The starting design is a 78-residue minibinder that lies along exposed strands of the flagellar motor switch phosphatase FliN from Eubacteriales, pairing backbone to backbone with them.

The target sequence, which may represent a single domain, is: MSENFDRVLDIELKVSAILGRTQIALKDIFELSKGSLIELDTFEDQEVEITVNGRMIGYGQVVIVDDSFGVRITRILGEEELAKTLA

The starting binder sequence is: PRRPRVAVDNLTEEAFLRLPQGFILYRDEDGDLVIRRDGDEDEDEEVEPDQPLDSEITVELVVPLDEEGNFPFPVTVN

The predicted pose of the binder on its target:
């Protein structure tokens, strides 16, 4: 349908990285305010998971530039692996 | 130790903390911290957890990447 073709053009792919995780007390969540910092677990091997619309599609490597982080995508799951995630 | 730190001030609807049970925490356009269920449109609803306030939860930092793999804001390490 031509209408469905237009909706396909509106689909946005949101590529994200999970930079880290930590455990914090629930009360600390409710006490967060301006200026709060959250410390995450360290990156092992500087590798993070890459997701599209919340689904894992591959891995990236964290790079440090001027005390800032960026991510270079290094691996994308193969067609067979991606087909399993879609099933 | 090299631990990444994120300032809460840098969180947005796109670069947020993912909480259990599908909740996300971010800073809205007015600068207020918001906790809502991912896909929930009621941003003003108060979230009351079933758990004791001493309970620890696992949170994950989710940050969008542009087409070049850069973050929309710096994430610093100590």
């Amino acid at each position: 349908m031509s209408e469905n073709f237009d909706r396909v053009l509106d689909i946005e792919l949101k590529v994200s990285a999970i930079l880290g995780r930590t455990q914090i007390a629930l009360k600390d969540i409710f006490e967060l305010s301006k200026g709060s910092l959250i410390e995450l677990d360290t990156f092992e091997d500087q590798e993070v998971e890459i997701t599209v619309n919340g689904r894992m599609i591959g891995y990236g490597q964290v790079v440090i530039v001027d005390d800032s982080f960026g991510v270079r995508i290094t691996r994308i799951l193969g067609e067979e692996e991606l087909a399993k995630t879609l099933a | 130790p090299r631990r990444p730190r994120v300032a809460v001030d840098n969180l947005t609807e796109e670069a947020f903390l993912r909480l259990p049970q599908g909740f996300i925490l971010y800073r809205d356009e007015d600068g207020d911290l918001v906790i809502r269920r991912d896909g929930d449109e009621d941003e003003d609803e108060e979230v009351e957890p079933d758990q004791p306030l001493d309970s620890e939860i696992t949170v994950e930092l989710v940050v969008p990447l542009d087409e070049e793999g850069n973050f929309p804001f710096p994430v610093t390490v100590n």

The binder's first strand and the following loop run beside target S36 to L40. Its long fifth strand and flanking loops follow target V15 to K27, while binder G69, F71, V75 and V77 meet target F69 to V71. All structures and binding effects described here are computed, not measured. Each variant is built on and compared with the template, the best design so far. Substitutions always refer to the binder, and target residues are labelled as such.

## Variant 1: V62I and P74Q

Binder V62 only grazes target S16, A17 and I18, and loop residue P74 has no stable contact. The pair is predicted to be neutral, so the template stands. The longer I62 rests against target I18 and Q74 brushes target D67, apparently too little to matter.

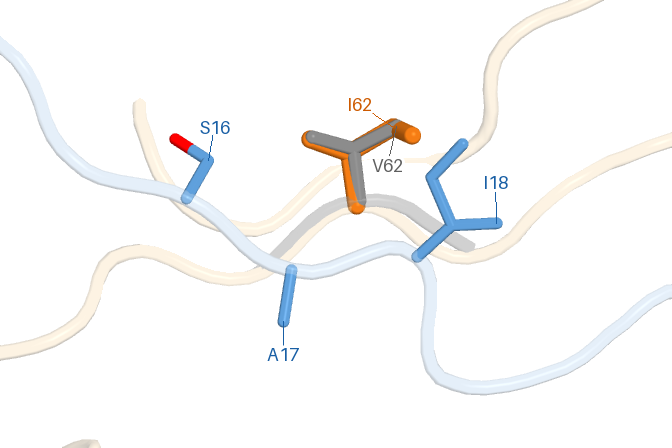
V62I beside target S16, A17 and I18, with the old side chain gray, the new one orange and target residues blue. Throughout, dashed lines are the polar contacts of just the one model drawn; the discussion ignores those that don't recur across predictions.

## Variant 2: A7S and E56N

In the first strand, A7 lightly touches target S36 and L37; in the fifth, E56 lies against target I24. This variant matches the template in silico and is set aside. S7 remains peripheral, while N56 keeps the packing and adds a hydrogen bond to the backbone of target A25, without evident benefit.

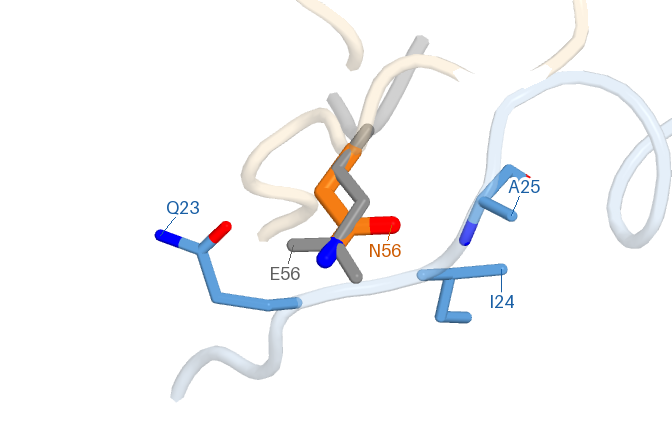
E56N with target Q23, I24 and A25.

## Variant 3: R5N and V8S

Binder R5 contacts target E39, and loop residue V8 nestles among target L32, S36 and I38. Replacing both is expected neither to help nor to hurt. N5 still meets target E39. S8 keeps the backbone bond to target S36 and trades its packing for a hydrogen bond to the target S33 backbone, which may compensate.

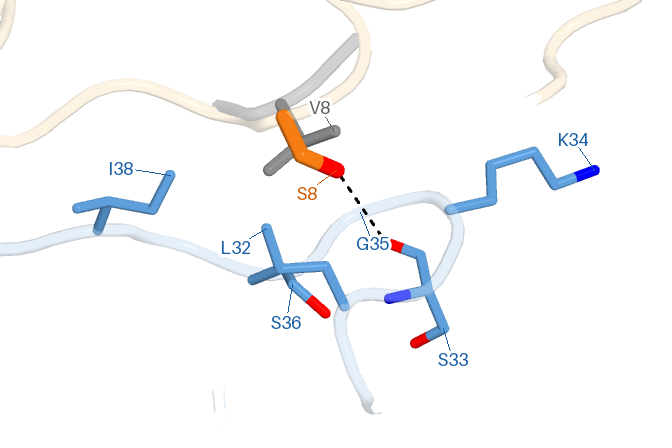
V8S beside target L32 to S36 and I38.

## Variant 4: E56D and P74K

These substitutions shorten E56, which leans on target I24, and place a positive charge at the unengaged P74. The predicted effect is neutral. D56 only skims target Q23 to A25 and K74 finds no lasting partner, suggesting that the glutamate's packing contributes little.

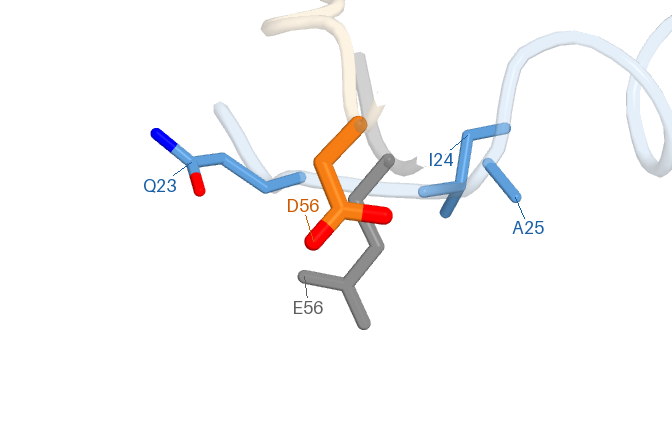
E56D with target Q23, I24 and A25.

## Variant 5: V8T and I57P

Binder V8 sits against target L32, S36 and I38, while I57 pairs with the backbone of target I24. The variant performs like the template in silico. T8 loses target I38 but adds hydrogen bonds to the backbone of target S33, G35 and S36. P57 touches target L26 and retains a bond to target I24, presumably through its carbonyl, which may explain why this strand position tolerates proline.

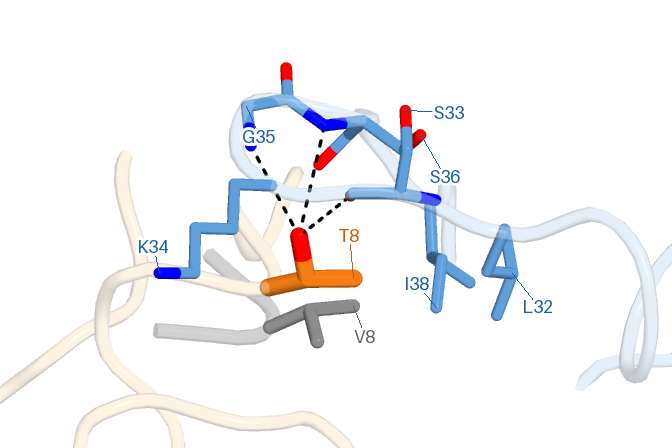
V8T beside target L32 to S36 and I38.

## Variant 6: L53P and E68D

Of these loop residues, L53 covers target L26, K27 and F30, whereas E68 makes no consistent contact. The combination is predicted to be neutral. P53 gives up the leucine's packing but has backbone bonds to both target L26 and K27, possibly an even exchange. D68 stays unengaged.

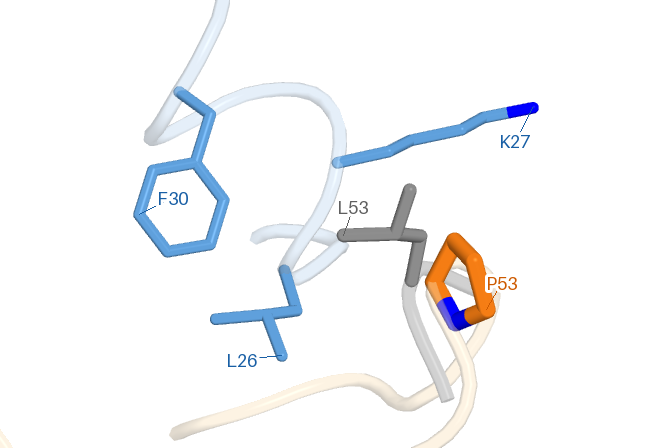
L53P with target L26, K27 and F30.

## Variant 7: E56L and L61F

Binder E56 adjoins target I24. Further along the strand, L61 bonds to the backbone of target L19 and G20 and packs against target L19 and L40. Predicted binding is essentially unchanged. L56 extends its contact to target A25, and F61 preserves the leucine's interactions, so that site appears to accept a larger hydrophobic group.

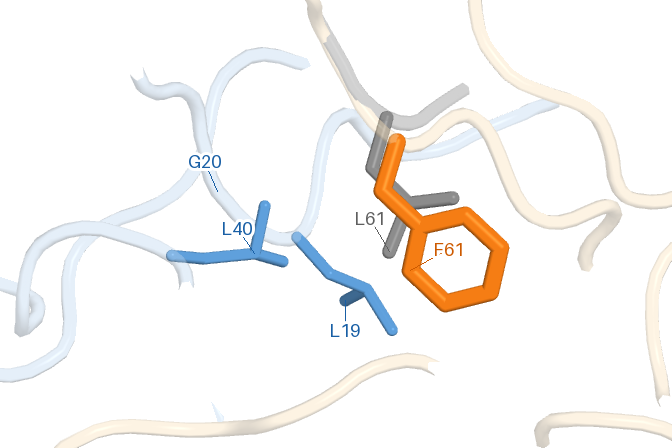
L61F with target L19, G20 and L40.

## Variant 8: R27E and E56D

The charge is reversed at R27, a third-strand residue with no regular partner, and E56 is again shortened beside target I24. The result is neutral in silico. E27 barely reaches target K34, probably too loosely for the opposite charges to help, and D56 makes only glancing contacts.

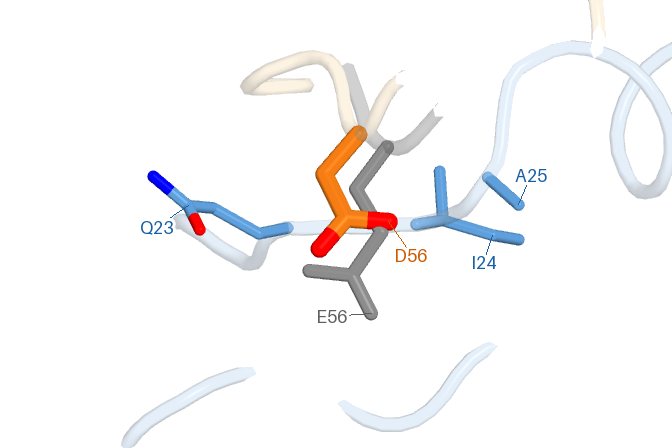
E56D next to target Q23, I24 and A25.

## Variant 9: E56V and L61R

Valine replaces E56 beside target I24, and arginine replaces L61 against target L19 and L40. The pair is predicted to be strongly deleterious and is discarded. No reliable bound arrangement emerges, so new contacts cannot be assigned. Forcing a charge into a site that accepts leucine and phenylalanine is the likelier cause, although neither substitution is tested alone.

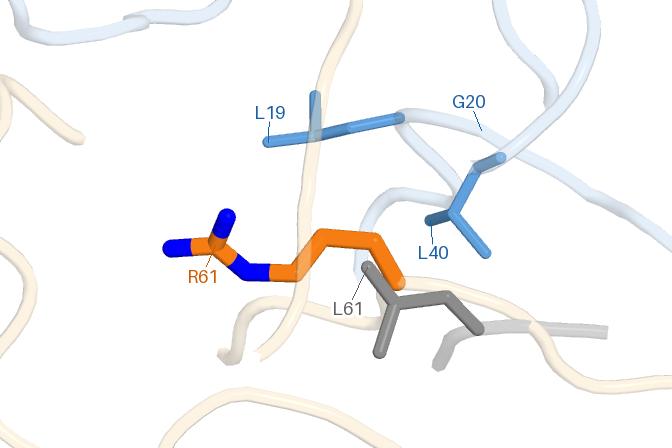
The L61R site with target L19, G20 and L40.

## Variant 10: A7S and Q21E

Binder A7 lies at the fringe of target S36 and L37, and loop residue Q21 has no persistent contact. These substitutions are expected to make little difference. S7 still only brushes the target and E21 remains free. Added packing elsewhere, including binder Q51 against target L26, brings no apparent advantage.

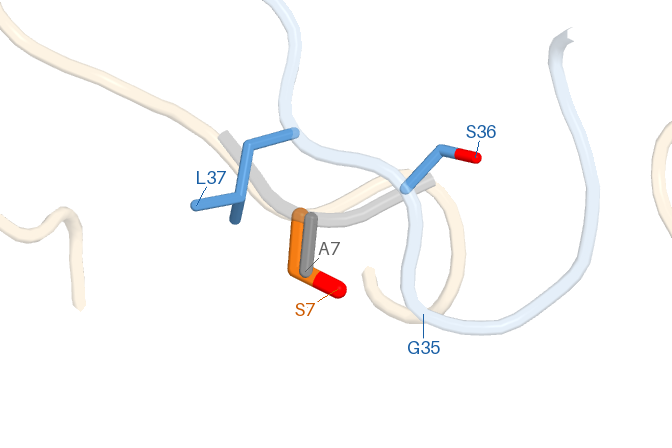
A7S with target G35, S36 and L37.

## Variant 11: P4I

In the first strand, P4 bonds to the backbone of target L40 and contacts target L40, F43 and F69. The substitution is predicted to be beneficial, and this variant becomes the template.

I4 packs against target L19 and T42 and adds a backbone bond to target T42. The neighbouring binder residues also engage: P1 and R3 meet target F43, and R2 pairs with the backbone of target E44, although V77 leaves target F69. Isoleucine supplies the amide hydrogen that proline lacks, which plausibly lets strand pairing continue toward the binder's N-terminus.

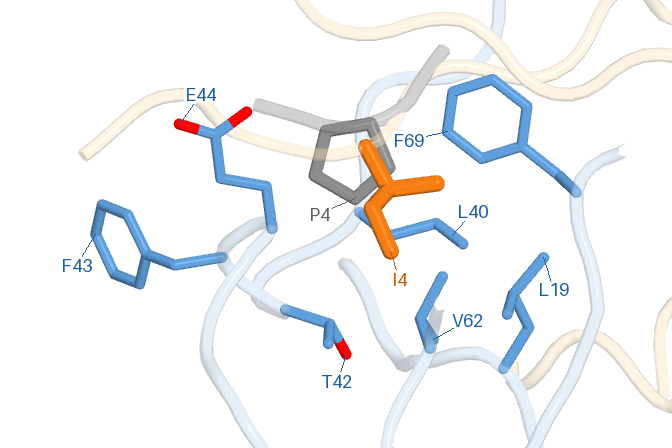
P4I amid target L19, L40, T42, F43, E44 and F69.

## Variant 12: R2H and V75Y

Binder R2 now pairs with target E44, and loop residue V75 rests on target F69. The variant is level with the template in silico and is not kept. H2 preserves the backbone bond, while Y75 hydrogen-bonds to target E44 and contacts target I64 and F69. Packing lost at binder E56 and I57 may offset these additions.

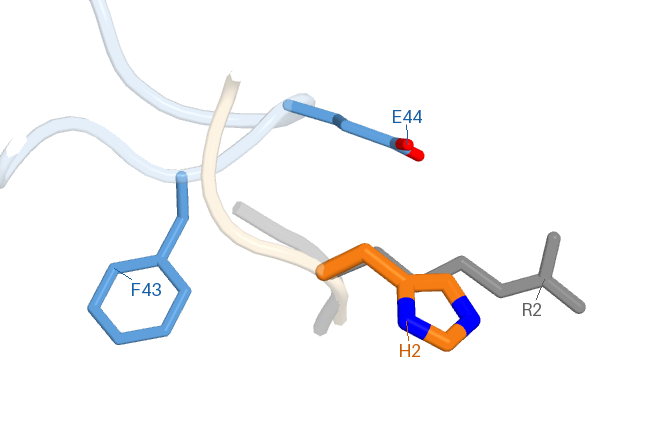
R2H with target F43 and E44.

## Variant 13: L61F and G69F

Phenylalanine replaces both L61, which lies on target L19 and L40, and G69, which pairs with the backbone of target V71. The predicted outcome is neutral. F61 again reproduces the leucine's contacts, and binder F69 reaches target V15 and I73. Losses elsewhere, including binder L17 against target I38, may cancel the extra burial.

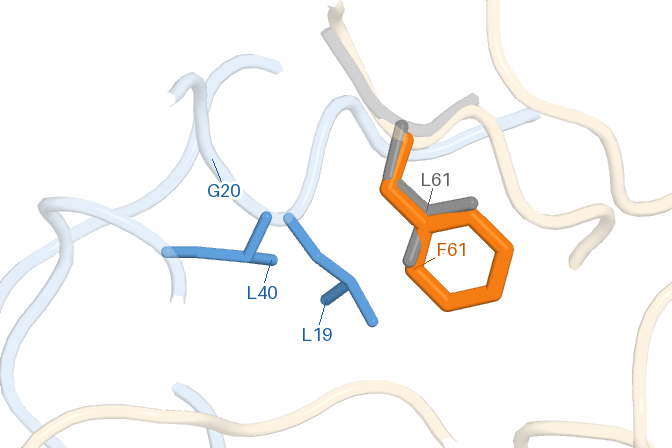
L61F against target L19, G20 and L40.

## Variant 14: P1S and P64W

The terminal P1 touches target F43, and P64, late in the fifth strand, scarcely meets target V15 and S16. This variant outperforms the template in silico, and both substitutions are carried forward.

S1 keeps target F43 and hydrogen-bonds to target D45. W64 lies against target K14, and binder V62 gains target I18, though E56 and I57 lose some packing. Either the terminal bond or the broad indole ring against the lysine could account for the gain.

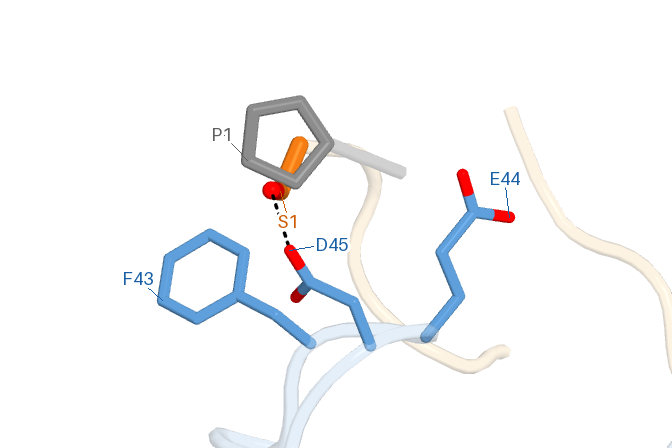
P1S with target F43, E44 and D45.

## Variant 15: L61P and V77A

Binder L61 pairs with target L19 and G20 and packs against target L19 and L40, whereas V77 no longer has a stable contact. The pair is expected to hurt severely and is rejected. P61 loses the bond to target G20 and the packing on target L19, while A77 merely grazes target E44. Proline's missing amide hydrogen probably interrupts the pairing, though a contribution from V77A cannot be excluded.

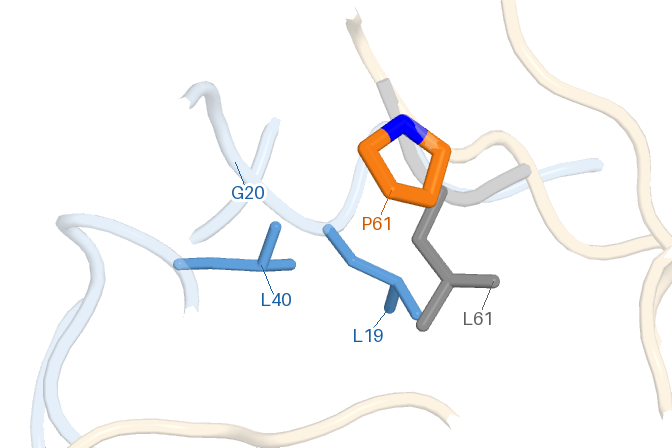
L61P with target L19, G20 and L40.

## Variant 16: P49F and E56L

In this template, loop residue P49 contacts target L26, and E56 only skirts target Q23 to A25. The combination is predicted to be beneficial and becomes the template.

F49 spans L26 and F30 on the target helix, L56 packs against target I24 and A25, and binder I57 regains target I29. Fuller coverage of this nonpolar patch is a likely explanation. The neutral prediction for E56L with L61F points toward P49F, but no variant isolates it.

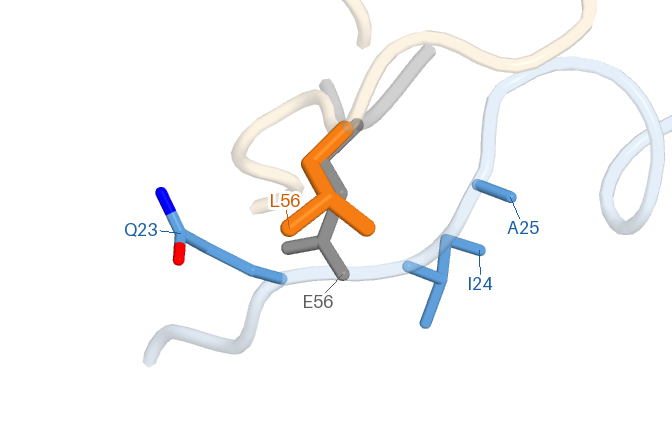
E56L with target Q23, I24 and A25.

## Variant 17: R3F and L19E

Binder R3 lies across target E39 and F43, and binder L19, in the second strand, contacts target I29. The variant underperforms in silico and is dropped. F3 keeps both partners and adds target D41, but E19 disengages, and binder L53 loses its packing on target K27 and F30. A carboxylate may be unwelcome beside the hydrophobic helix face, although the two effects are not separated.

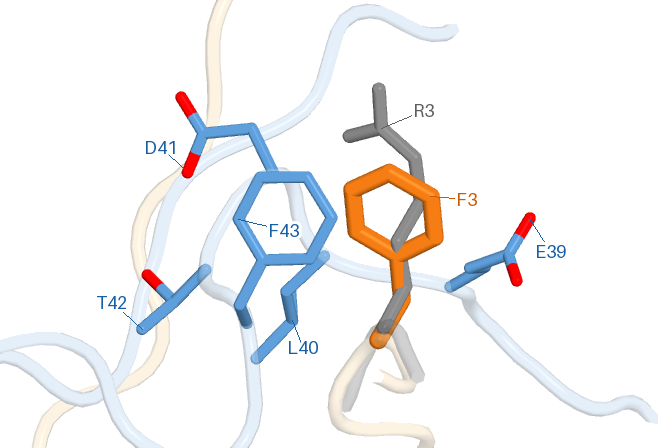
R3F alongside target E39 to F43.

## Variant 18: R2L and P74V

Binder R2 bonds to the backbone of target E44, while P74 lightly touches target F69. Together the substitutions are predicted to be strongly deleterious, and neither is retained.

L2 bonds to target T42 instead, and V74 brushes target S68. Binder S1, R3 and I4 lose interactions with target D45, F43 and T42, respectively. The N-terminus appears to slip out of register, which new salt bridges to target E39 and D41 seemingly cannot offset. Which substitution drives the shift is unresolved.

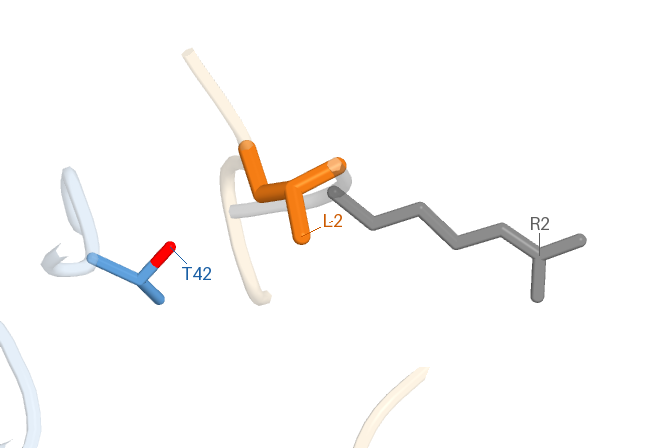
R2L near target T42, with the old binder superimposed on the new pose.

## Variant 19: R2D and L25F

Aspartate replaces R2 opposite target E44, and phenylalanine replaces L25, a third-strand residue now in marginal contact with target I29 and L32. The pair is neutral in silico, leaving the template unchanged. D2 keeps the backbone bond despite the nearby like charge, suggesting that pairing matters more here than charge. F25 settles against target I29 and L32, while binder L33 loses the latter.

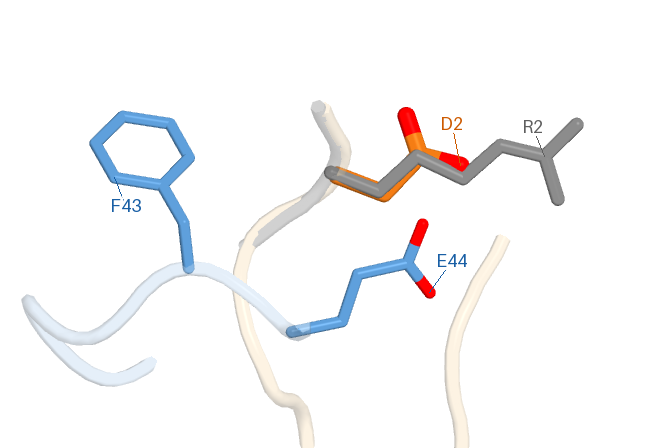
R2D with target F43 and E44.

## What the target favors

The best design overall is variant 16, which carries P1S, P4I, P49F, E56L and P64W. It far outperforms the starting design in silico, and its interface is predicted with confidence.

Its sequence is: SRRIRVAVDNLTEEAFLRLPQGFILYRDEDGDLVIRRDGDEDEDEEVEFDQPLDSLITVELVVWLDEEGNFPFPVTVN

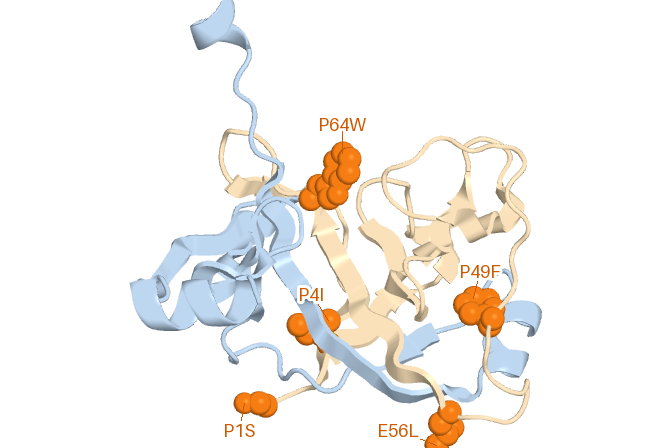
The final complex, with the target pale blue, the binder pale orange and side chains that differ from the start as orange spheres.

The predictions favor a binder that pairs its backbone along two stretches of the target, V15 to K27 and S36 to E44. The clearest single lesson is at binder position 4, where isoleucine extends the pairing beyond what proline allows. Position 61 suits leucine or phenylalanine against target L19 and L40. Phenylalanine at 49 with leucine at 56 is favored over the patch formed by target I24, A25, L26 and F30. So is serine at 1 with tryptophan at 64, facing target D45 and K14, though in both cases the evidence applies to the pair.

The predictions argue against arginine or proline at binder position 61, against a charge in place of binder L19, and against changes that pull position 2 away from target E44, each inferred from a double substitution. Binder positions 7, 8 and 56 tolerate polar side chains, but an added hydrogen bond or contact often leaves predicted binding unchanged. Overall, the predictions favor continuous strand pairing held in register, with hydrophobic side chains covering the adjoining nonpolar surfaces.